The target is a helix-turn-helix protein.

Target sequence: MSHHLTNCTWDLSDVPSELSGLGLLVLLRLAHLSVQSTGECTVSVPELAVKCRISDSGVRRQIRVLEAMGLVTQFRDGRRTLFRVNVAARDEQQ

Starting binder sequence: SPLMLKFMARLLPRAMEALDELAAQGKLEGLSEDEFDRVVTEIIEKGMKEVGEEMAKEYLEENQ

A model of the two together, with the target as the first chain:
Amino acid sequence: MSHHLTNCTWDLSDVPSELSGLGLLVLLRLAHLSVQSTGECTVSVPELAVKCRISDSGVRRQIRVLEAMGLVTQFRDGRRTLFRVNVAARDEQQ
Amino acid sequence: SPLMLKFMARLLPRAMEALDELAAQGKLEGLSEDEFDRVVTEIIEKGMKEVGEEMAKEYLEENQ
């Protein structure tokens, strides 16, 4: 029981050591805006930039980092660009 | 990972509340993105510890 609690907090706290505060903030915003069942959202880069208090280029840079880590996937649905937060889907593999 | 999603959903409001407080104090004015990143990092590291402890306590209470 106490070992399980220790592992829970440790696992969650390990993510930030490889991801900057801005990267994690972008990820949190995407997760907040996402449809719960799919992890998908349609937020634009400019809107995300406003919500995170950074530039459009800053958002694009953080999305590249998140994609490289496998935490976010960018794809198109017709003419729209979508983001998928992969946290739930990736954990099923491990 | 429902636990990870719950963790993230709790963390965002804490981080935004802390940032809003700094903005009200004028402390976010003029920061470069690198300086802002450091502020956000400190806020998020603190919030992650607090949220993790809260969720661990809740897990124990739910599982007796």

All the structures and outcomes here come from computation, so "better" and "worse" describe predictions, never measured affinities.

## Design 1: Position 7

Phe7, on the binder's first helix, rests against the target's Leu12. In which direction does phenylalanine 7 to tyrosine push predicted binding?

Result: Nowhere much, and the starting design remains the current lead. Tyr7 lies against the target's Thr9 instead. The aromatic ring is retained, and the added hydroxyl seems to bring no net benefit.

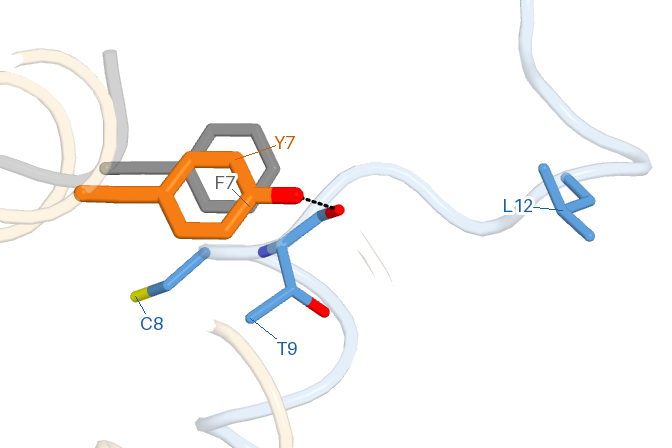
Phenylalanine 7 to tyrosine near target Cys8, Thr9 and Leu12, with the old side chain in gray, the new one in orange and target residues in blue. Here and below, any dashes link polar atoms that lie close in one sampled model; only those that persist from model to model count as bonds in the text.

## Design 2: Position 8

The binder's Met8 sits against target Leu27 and Leu28. What's the call on methionine 8 to glutamine: keep, cut or indifferent?

Result: Cut; predicted binding worsens. Gln8 leaves both leucines and touches the target's Trp10. Glutamine is about as long as methionine, but its polar amide is probably a poor partner for this greasy patch.

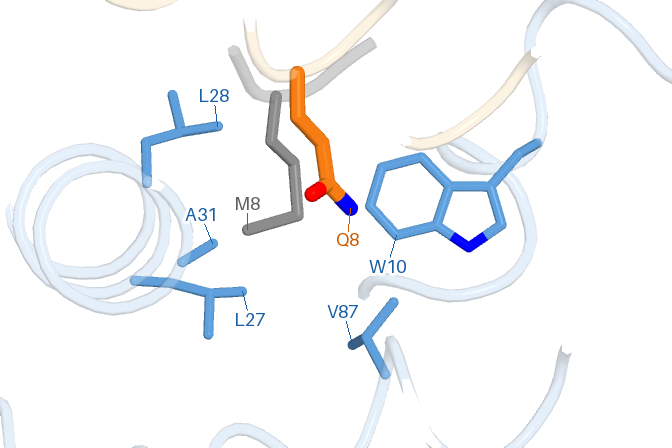
Methionine 8 to glutamine, with target Trp10, Leu27, Leu28, Ala31 and Val87.

## Design 3: Position 40

Val40, on the binder's second helix, nestles against target Gly21, Leu22 and Leu25. How would you characterise the outcome of valine 40 to isoleucine?

Result: Impaired binding in the model, so valine stays. Ile40 keeps Gly21 and Leu25 but loses Leu22, and the binder shifts on the target. The spot appears too snug for even one extra carbon.

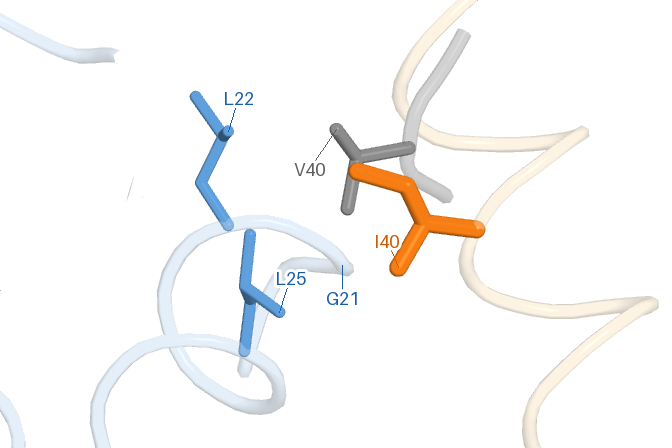
Valine 40 to isoleucine, with target Gly21, Leu22 and Leu25.

## Design 4: Positions 5 and 7

The binder's Leu5 only grazes target Ala88, while its Phe7 contacts target Leu12. How does leucine 5 to arginine, together with phenylalanine 7 to tyrosine, compare with the current lead?

Result: It is predicted to outperform it, and both substitutions carry forward. Arg5 hydrogen-bonds to the target's Ser34 and the backbone of Ala31, and leans on Gln36. Tyr7 stays with Leu12. Since the tyrosine alone made little difference, arginine is the likelier contributor, its long side chain reaching polar partners that leucine cannot use.

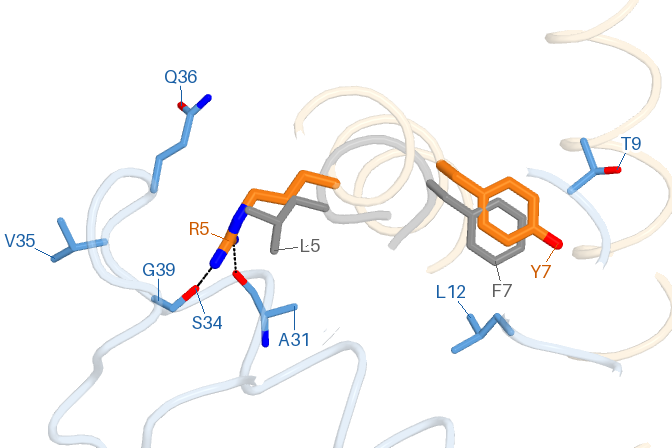
Leucine 5 to arginine and phenylalanine 7 to tyrosine, with target residues including Leu12, Ala31, Ser34 and Gln36.

## Design 5: Positions 36 and 59

The binder's Phe36 fits against target Leu22, Arg53 and Ile54, and its Tyr59 against target Met1 and Leu5. Which way do phenylalanine 36 to glutamine and tyrosine 59 to phenylalanine move predicted binding?

Result: Sharply downward, and neither is kept. Gln36 merely brushes Ile54, Phe59 has no lasting contact, and the binder moves. Losing the broad ring at 36 is a plausible cause, though this design cannot separate the two substitutions.

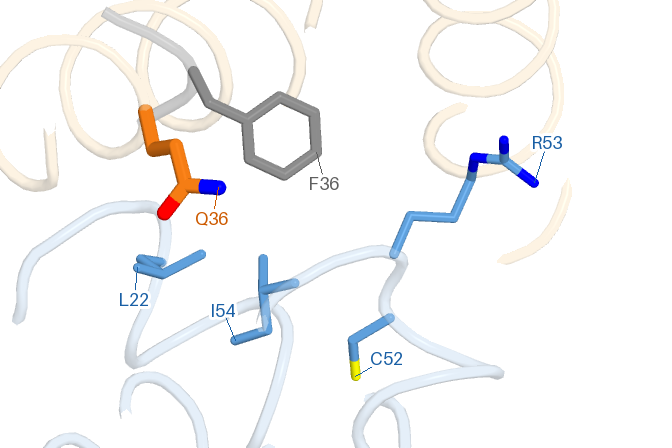
Phenylalanine 36 to glutamine, with target Leu22, Cys52, Arg53 and Ile54.

## Design 6: Positions 19 and 33

The binder's Leu19 lightly touches target Leu25, and its Glu33 forms a salt bridge with target Arg61. Keep, cut or indifferent on leucine 19 to glutamine plus glutamate 33 to arginine?

Result: Cut; predicted binding is far worse. The model finds no reliable placement for the binder. Arg33 would put a positive charge near Arg61, while Gln19 might weaken the binder's own hydrophobic packing. Either or both could be responsible.

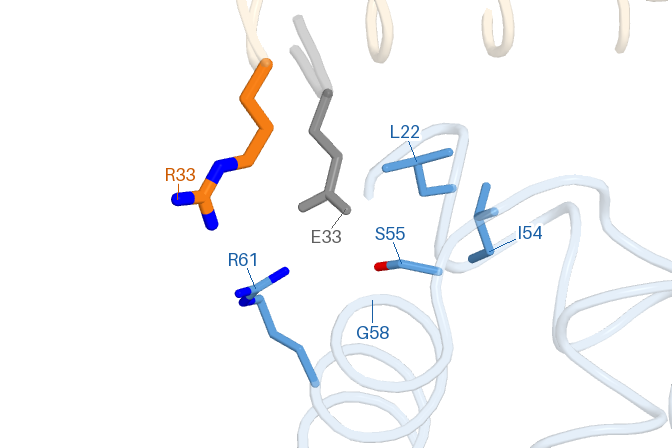
Glutamate 33 to arginine, with target residues including Ile54, Ser55 and Arg61.

## Design 7: Position 37

The binder's Asp37 hydrogen-bonds to target Ser20 and the backbone of Gly21 and Leu22, and also rests on Leu22. What is the outcome of aspartate 37 to tyrosine?

Result: Severely impaired binding is predicted, with no convincing bound arrangement, so aspartate stays. A small carboxylate is well suited to accepting hydrogen bonds from exposed backbone NH groups near the start of a helix. A bulky ring probably cannot take over that job.

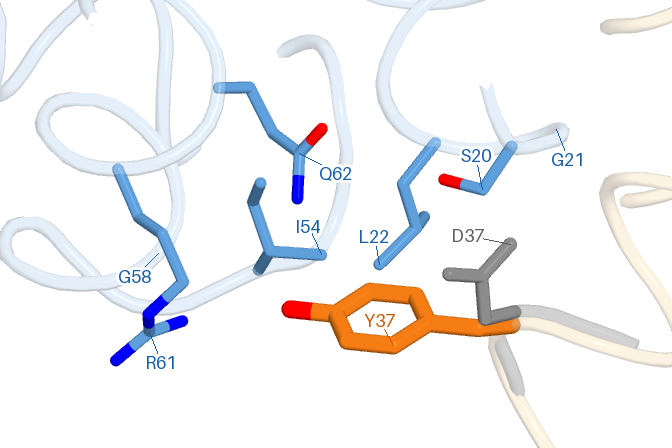
Aspartate 37 to tyrosine, laid onto the earlier design's pose, with target residues including Ser20, Gly21 and Leu22.

## Design 8: Position 59

The binder's Tyr59 lies against Met1 and Leu5 at the target's N-terminus. How does tyrosine 59 to isoleucine measure up to the current lead?

Result: It roughly matches it in the prediction and is not adopted. Ile59 makes only a glancing contact with target Cys8. The tyrosine's contacts seem dispensable, which points more suspicion at Gln36 in design 5.

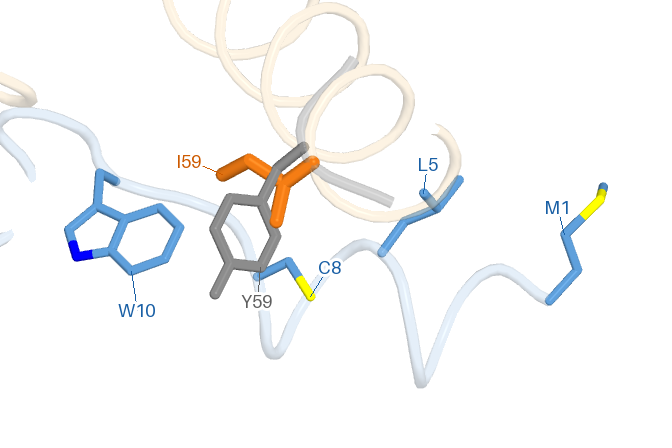
Tyrosine 59 to isoleucine, with target Met1, Leu5, Cys8 and Trp10.

## Design 9: Position 3

The binder's Leu3 touches target Cys8. In which direction does leucine 3 to tryptophan push predicted binding?

Result: It stays put, and so does the current lead. Trp3 reaches target Leu5 as well as Cys8, while the binder's Tyr7 loses target Leu12. The gain and loss may cancel, or this edge of the interface may simply matter little.

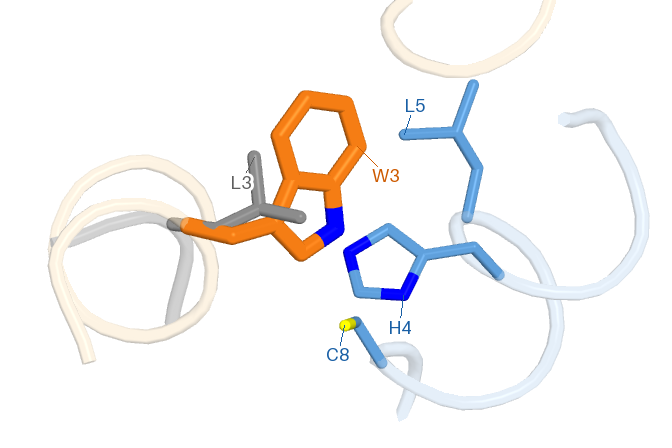
Leucine 3 to tryptophan, with target His4, Leu5 and Cys8.

## Design 10: Position 40

The binder's Val40 still meets target Gly21, Leu22 and Leu25. What's your call on valine 40 to alanine?

Result: Cut; predicted binding falls steeply, and the binder cannot be placed with confidence. Alanine likely leaves a gap against the leucines. With isoleucine also worse, this position seems to need a close match in size as well as a nonpolar side chain.

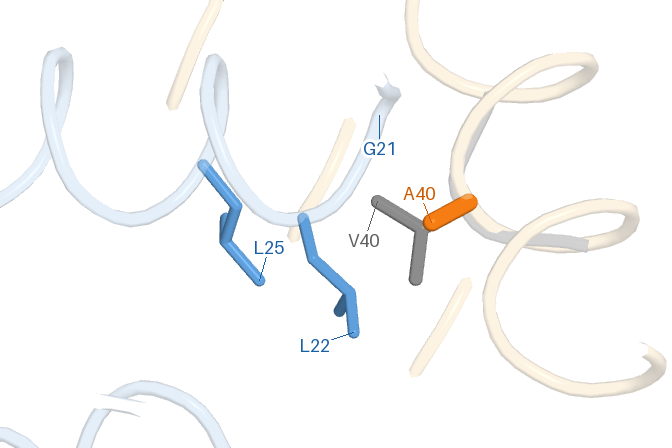
Valine 40 to alanine, laid onto the earlier design's pose, with target Gly21, Leu22 and Leu25.

## Design 11: Position 3

The binder's Leu3 remains against target Cys8. How would you describe the outcome of leucine 3 to phenylalanine?

Result: Essentially unchanged binding in the model, and leucine stays. Phe3 makes no consistent contact with the target. Giving up Cys8 at no clear cost suggests that this contact contributes little.

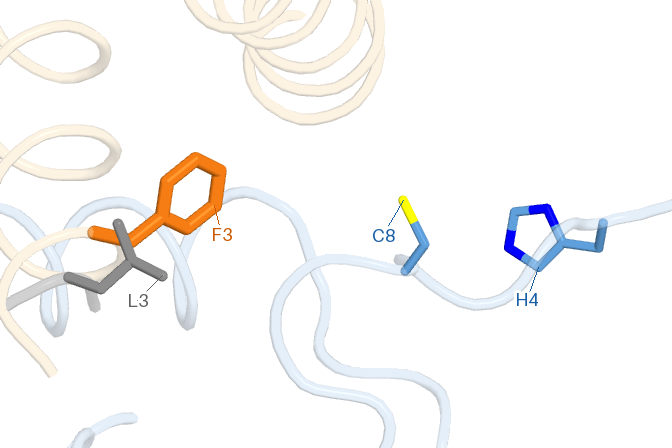
Leucine 3 to phenylalanine, with target His4 and Cys8.

## Design 12: Positions 1 and 11

The binder's Ser1 skims target Val87 and Glu92, and its Leu11 presses on target Leu28. How do serine 1 to tyrosine and leucine 11 to tyrosine fare against the current lead?

Result: The pair is predicted to underperform it badly and is dropped. No trustworthy complex emerges. A larger, partly polar side chain at 11 could disrupt the fit with Leu28, but neither tyrosine is tested alone.

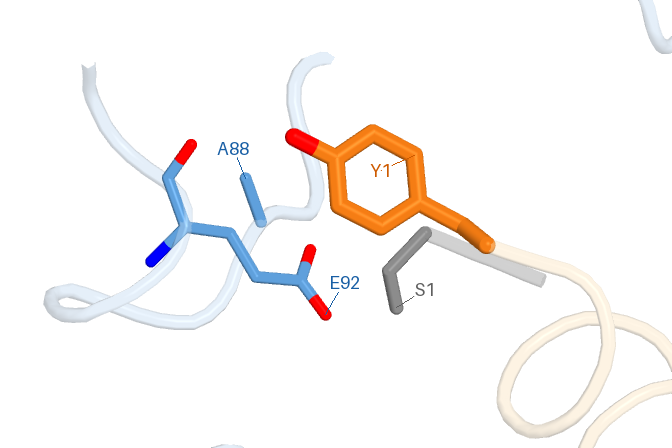
Serine 1 to tyrosine, laid onto the earlier design's pose, with target Ala88 and Glu92.

## Design 13: Position 3

The binder's Leu3 again starts out beside target Cys8. Where does leucine 3 to methionine take predicted binding?

Result: Nowhere in particular, and the current lead holds. Met3 settles on target Trp10 instead. Different nonpolar side chains here find different partners, or none, with similar outcomes, as one would expect of a loosely held edge.

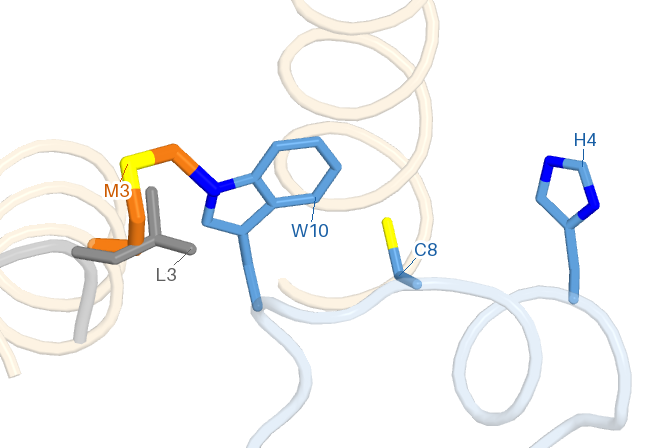
Leucine 3 to methionine, with target His4, Cys8 and Trp10.

## Design 14: Position 36

The ring of the binder's Phe36 contacts target Leu22, Arg53 and Ile54. Is phenylalanine 36 to tyrosine a keep, a cut or a matter of indifference?

Result: Keep; predicted binding improves, making this the current lead. Tyr36 preserves those contacts and adds a hydrogen bond to the backbone of target Cys52. That probably explains the gain, which comes despite some lost packing at binder positions 7, 8 and 59. Unlike at position 7, the added hydroxyl here finds a partner.

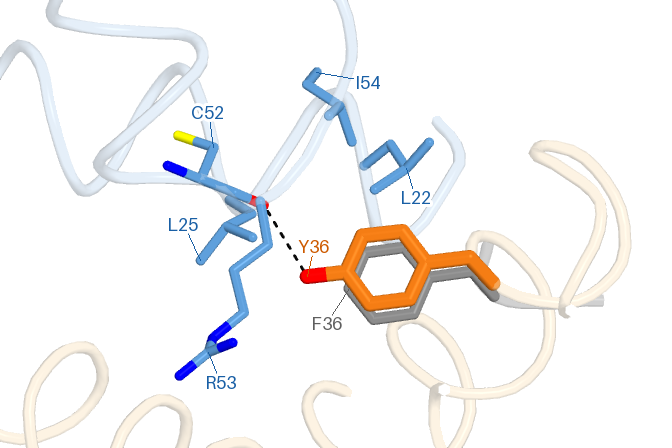
Phenylalanine 36 to tyrosine, with target Leu22, Leu25, Cys52, Arg53 and Ile54.

## Design 15: Position 3

In the current lead, the binder's Leu3 has no persistent contact with the target. What is the outcome of leucine 3 to methionine in this setting?

Result: Predicted binding is about the same, and leucine is retained. Met3 only just reaches target Asp11, apparently too lightly to matter.

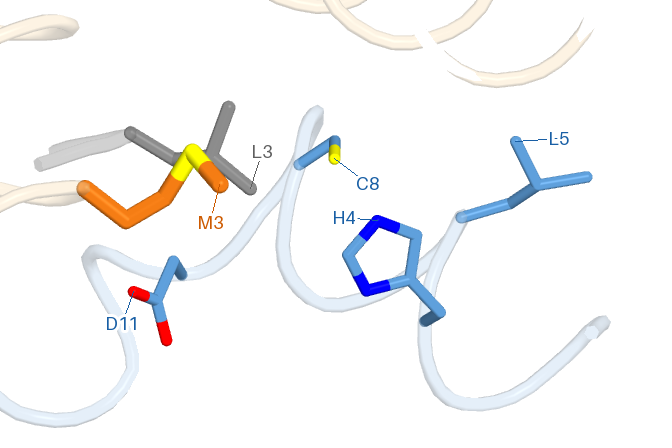
Leucine 3 to methionine, with target His4, Leu5, Cys8 and Asp11.

## Design 16: Positions 40 and 49

The binder's Val40 sits against target Gly21, Leu22 and Leu25, while its Lys49 has no regular partner on the target. How does valine 40 to alanine, with lysine 49 to arginine, compare with the current lead?

Result: It falls far short in the prediction, and both substitutions are discarded. Ala40 keeps Gly21 but loses both leucines, and Arg49 makes no stable contact either. Alanine alone was very damaging in design 10, so it is the probable cause here too.

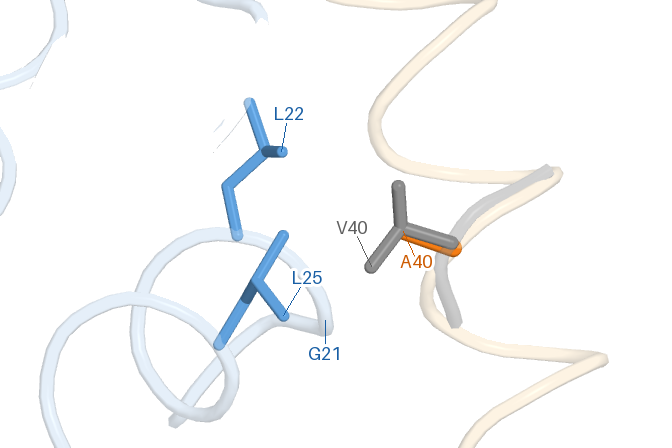
Valine 40 to alanine, with target Gly21, Leu22 and Leu25.

## Design 17: Position 37

The binder's Asp37 retains its hydrogen bonds to target Ser20 and the backbone of Gly21 and Leu22. Which way does aspartate 37 to leucine push predicted binding?

Result: Far downward, with no dependable bound structure, so the current lead stands. Leucine resembles aspartate in shape, but its side chain cannot hydrogen-bond. That suggests the polar chemistry matters here, beyond size alone.

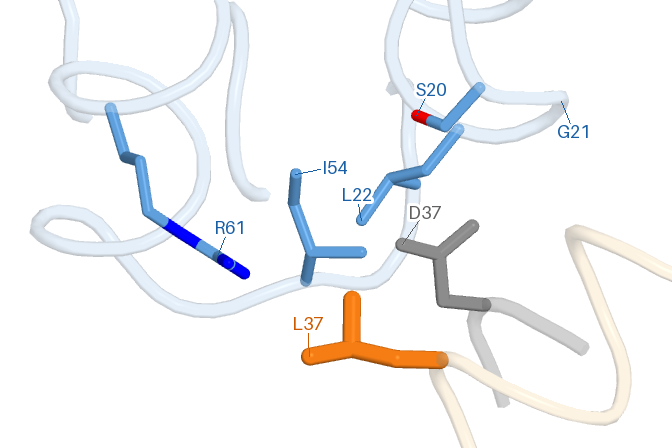
Aspartate 37 to leucine, laid onto the earlier design's pose, with target residues including Ser20, Gly21 and Leu22.

## Design 18: Position 37

The binder's Asp37 has the same partners, target Ser20, Gly21 and Leu22. Keep, cut or indifferent on aspartate 37 to arginine?

Result: Cut; predicted binding is much worse. Arg37 lies against Ser20 and Leu22, but the hydrogen bonds are gone. Arginine's side chain is a donor where the target seems to want an acceptor. Tyrosine, leucine and arginine all lack the compact carboxylate, which is likely their shared problem.

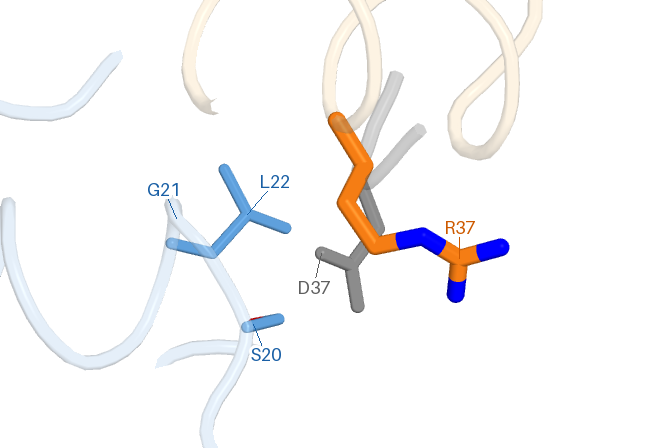
Aspartate 37 to arginine, with target Ser20, Gly21 and Leu22.

## Design 19: Position 44

The binder's Ile44 contacts target Gly21, Leu24 and Leu25. How would you characterise the outcome of isoleucine 44 to methionine?

Result: Improved binding is predicted, and this becomes the current lead. Met44 holds those contacts and extends to target Leu28. Elsewhere, the binder's Met4 and Tyr7 pick up target Leu12, while Val40 loses target Leu22. The longer, more flexible side chain probably covers the leucine-rich surface better than branched isoleucine does.

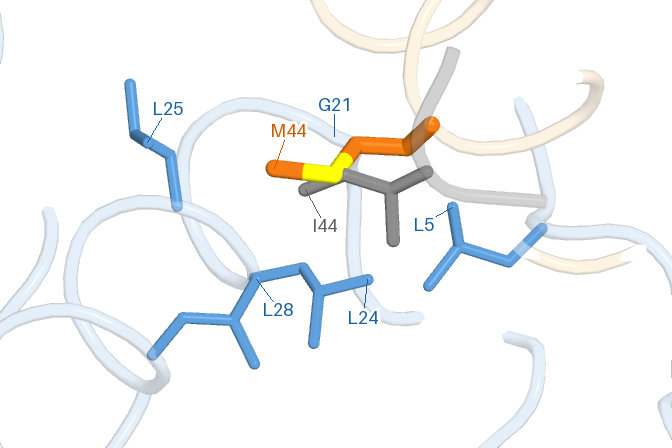
Isoleucine 44 to methionine, with target Leu5, Gly21, Leu24, Leu25 and Leu28.

## The final design

Design 19 is the best overall. It carries leucine 5 to arginine, phenylalanine 7 to tyrosine, phenylalanine 36 to tyrosine and isoleucine 44 to methionine. It is predicted to bind far better than the starting design, and its interface is modelled with confidence.

Final binder sequence: SPLMRKYMARLLPRAMEALDELAAQGKLEGLSEDEYDRVVTEIMEKGMKEVGEEMAKEYLEENQ

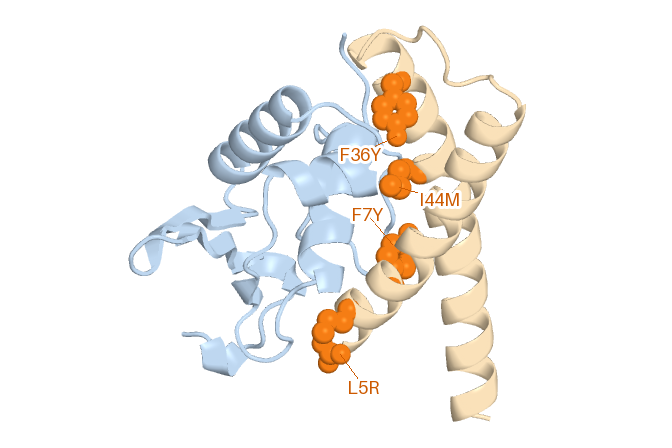
The whole final complex, with the target in pale blue, the binder in pale orange and the side chains that differ from the start as orange spheres.

## What this target wants

The predictions favor nonpolar side chains along the target's leucine-rich helix, from Gly21 to Leu28. On the binder, that means methionine at 8 and 44 and valine at 40, where both a smaller and a larger residue do worse. The binder's Leu11 and Leu12 also cover target Leu28, though neither is varied alone.

Around that patch, the predictions favor polar groups with specific partners. The binder's Asp37 hydrogen-bonds to target Ser20 and the nearby backbone, and its Tyr36 combines ring packing with a hydrogen bond to the backbone of target Cys52. Arginine appears useful at binder position 5, although only its contact with target Gln36 persists in the final model. The binder's Asp20 and Glu33 pair with target Arg53 and Arg61, so acidic residues look appropriate there, even if their individual contributions are untested.

The models argue against replacing the binder's Asp37, resizing Val40 or making position 8 polar. Less certainly, they warn against removing the ring at 36, reversing the charge at 33 or adding bulk at 11. Positions 3 and 59, and the choice of ring at 7, show little predicted effect when changed on their own.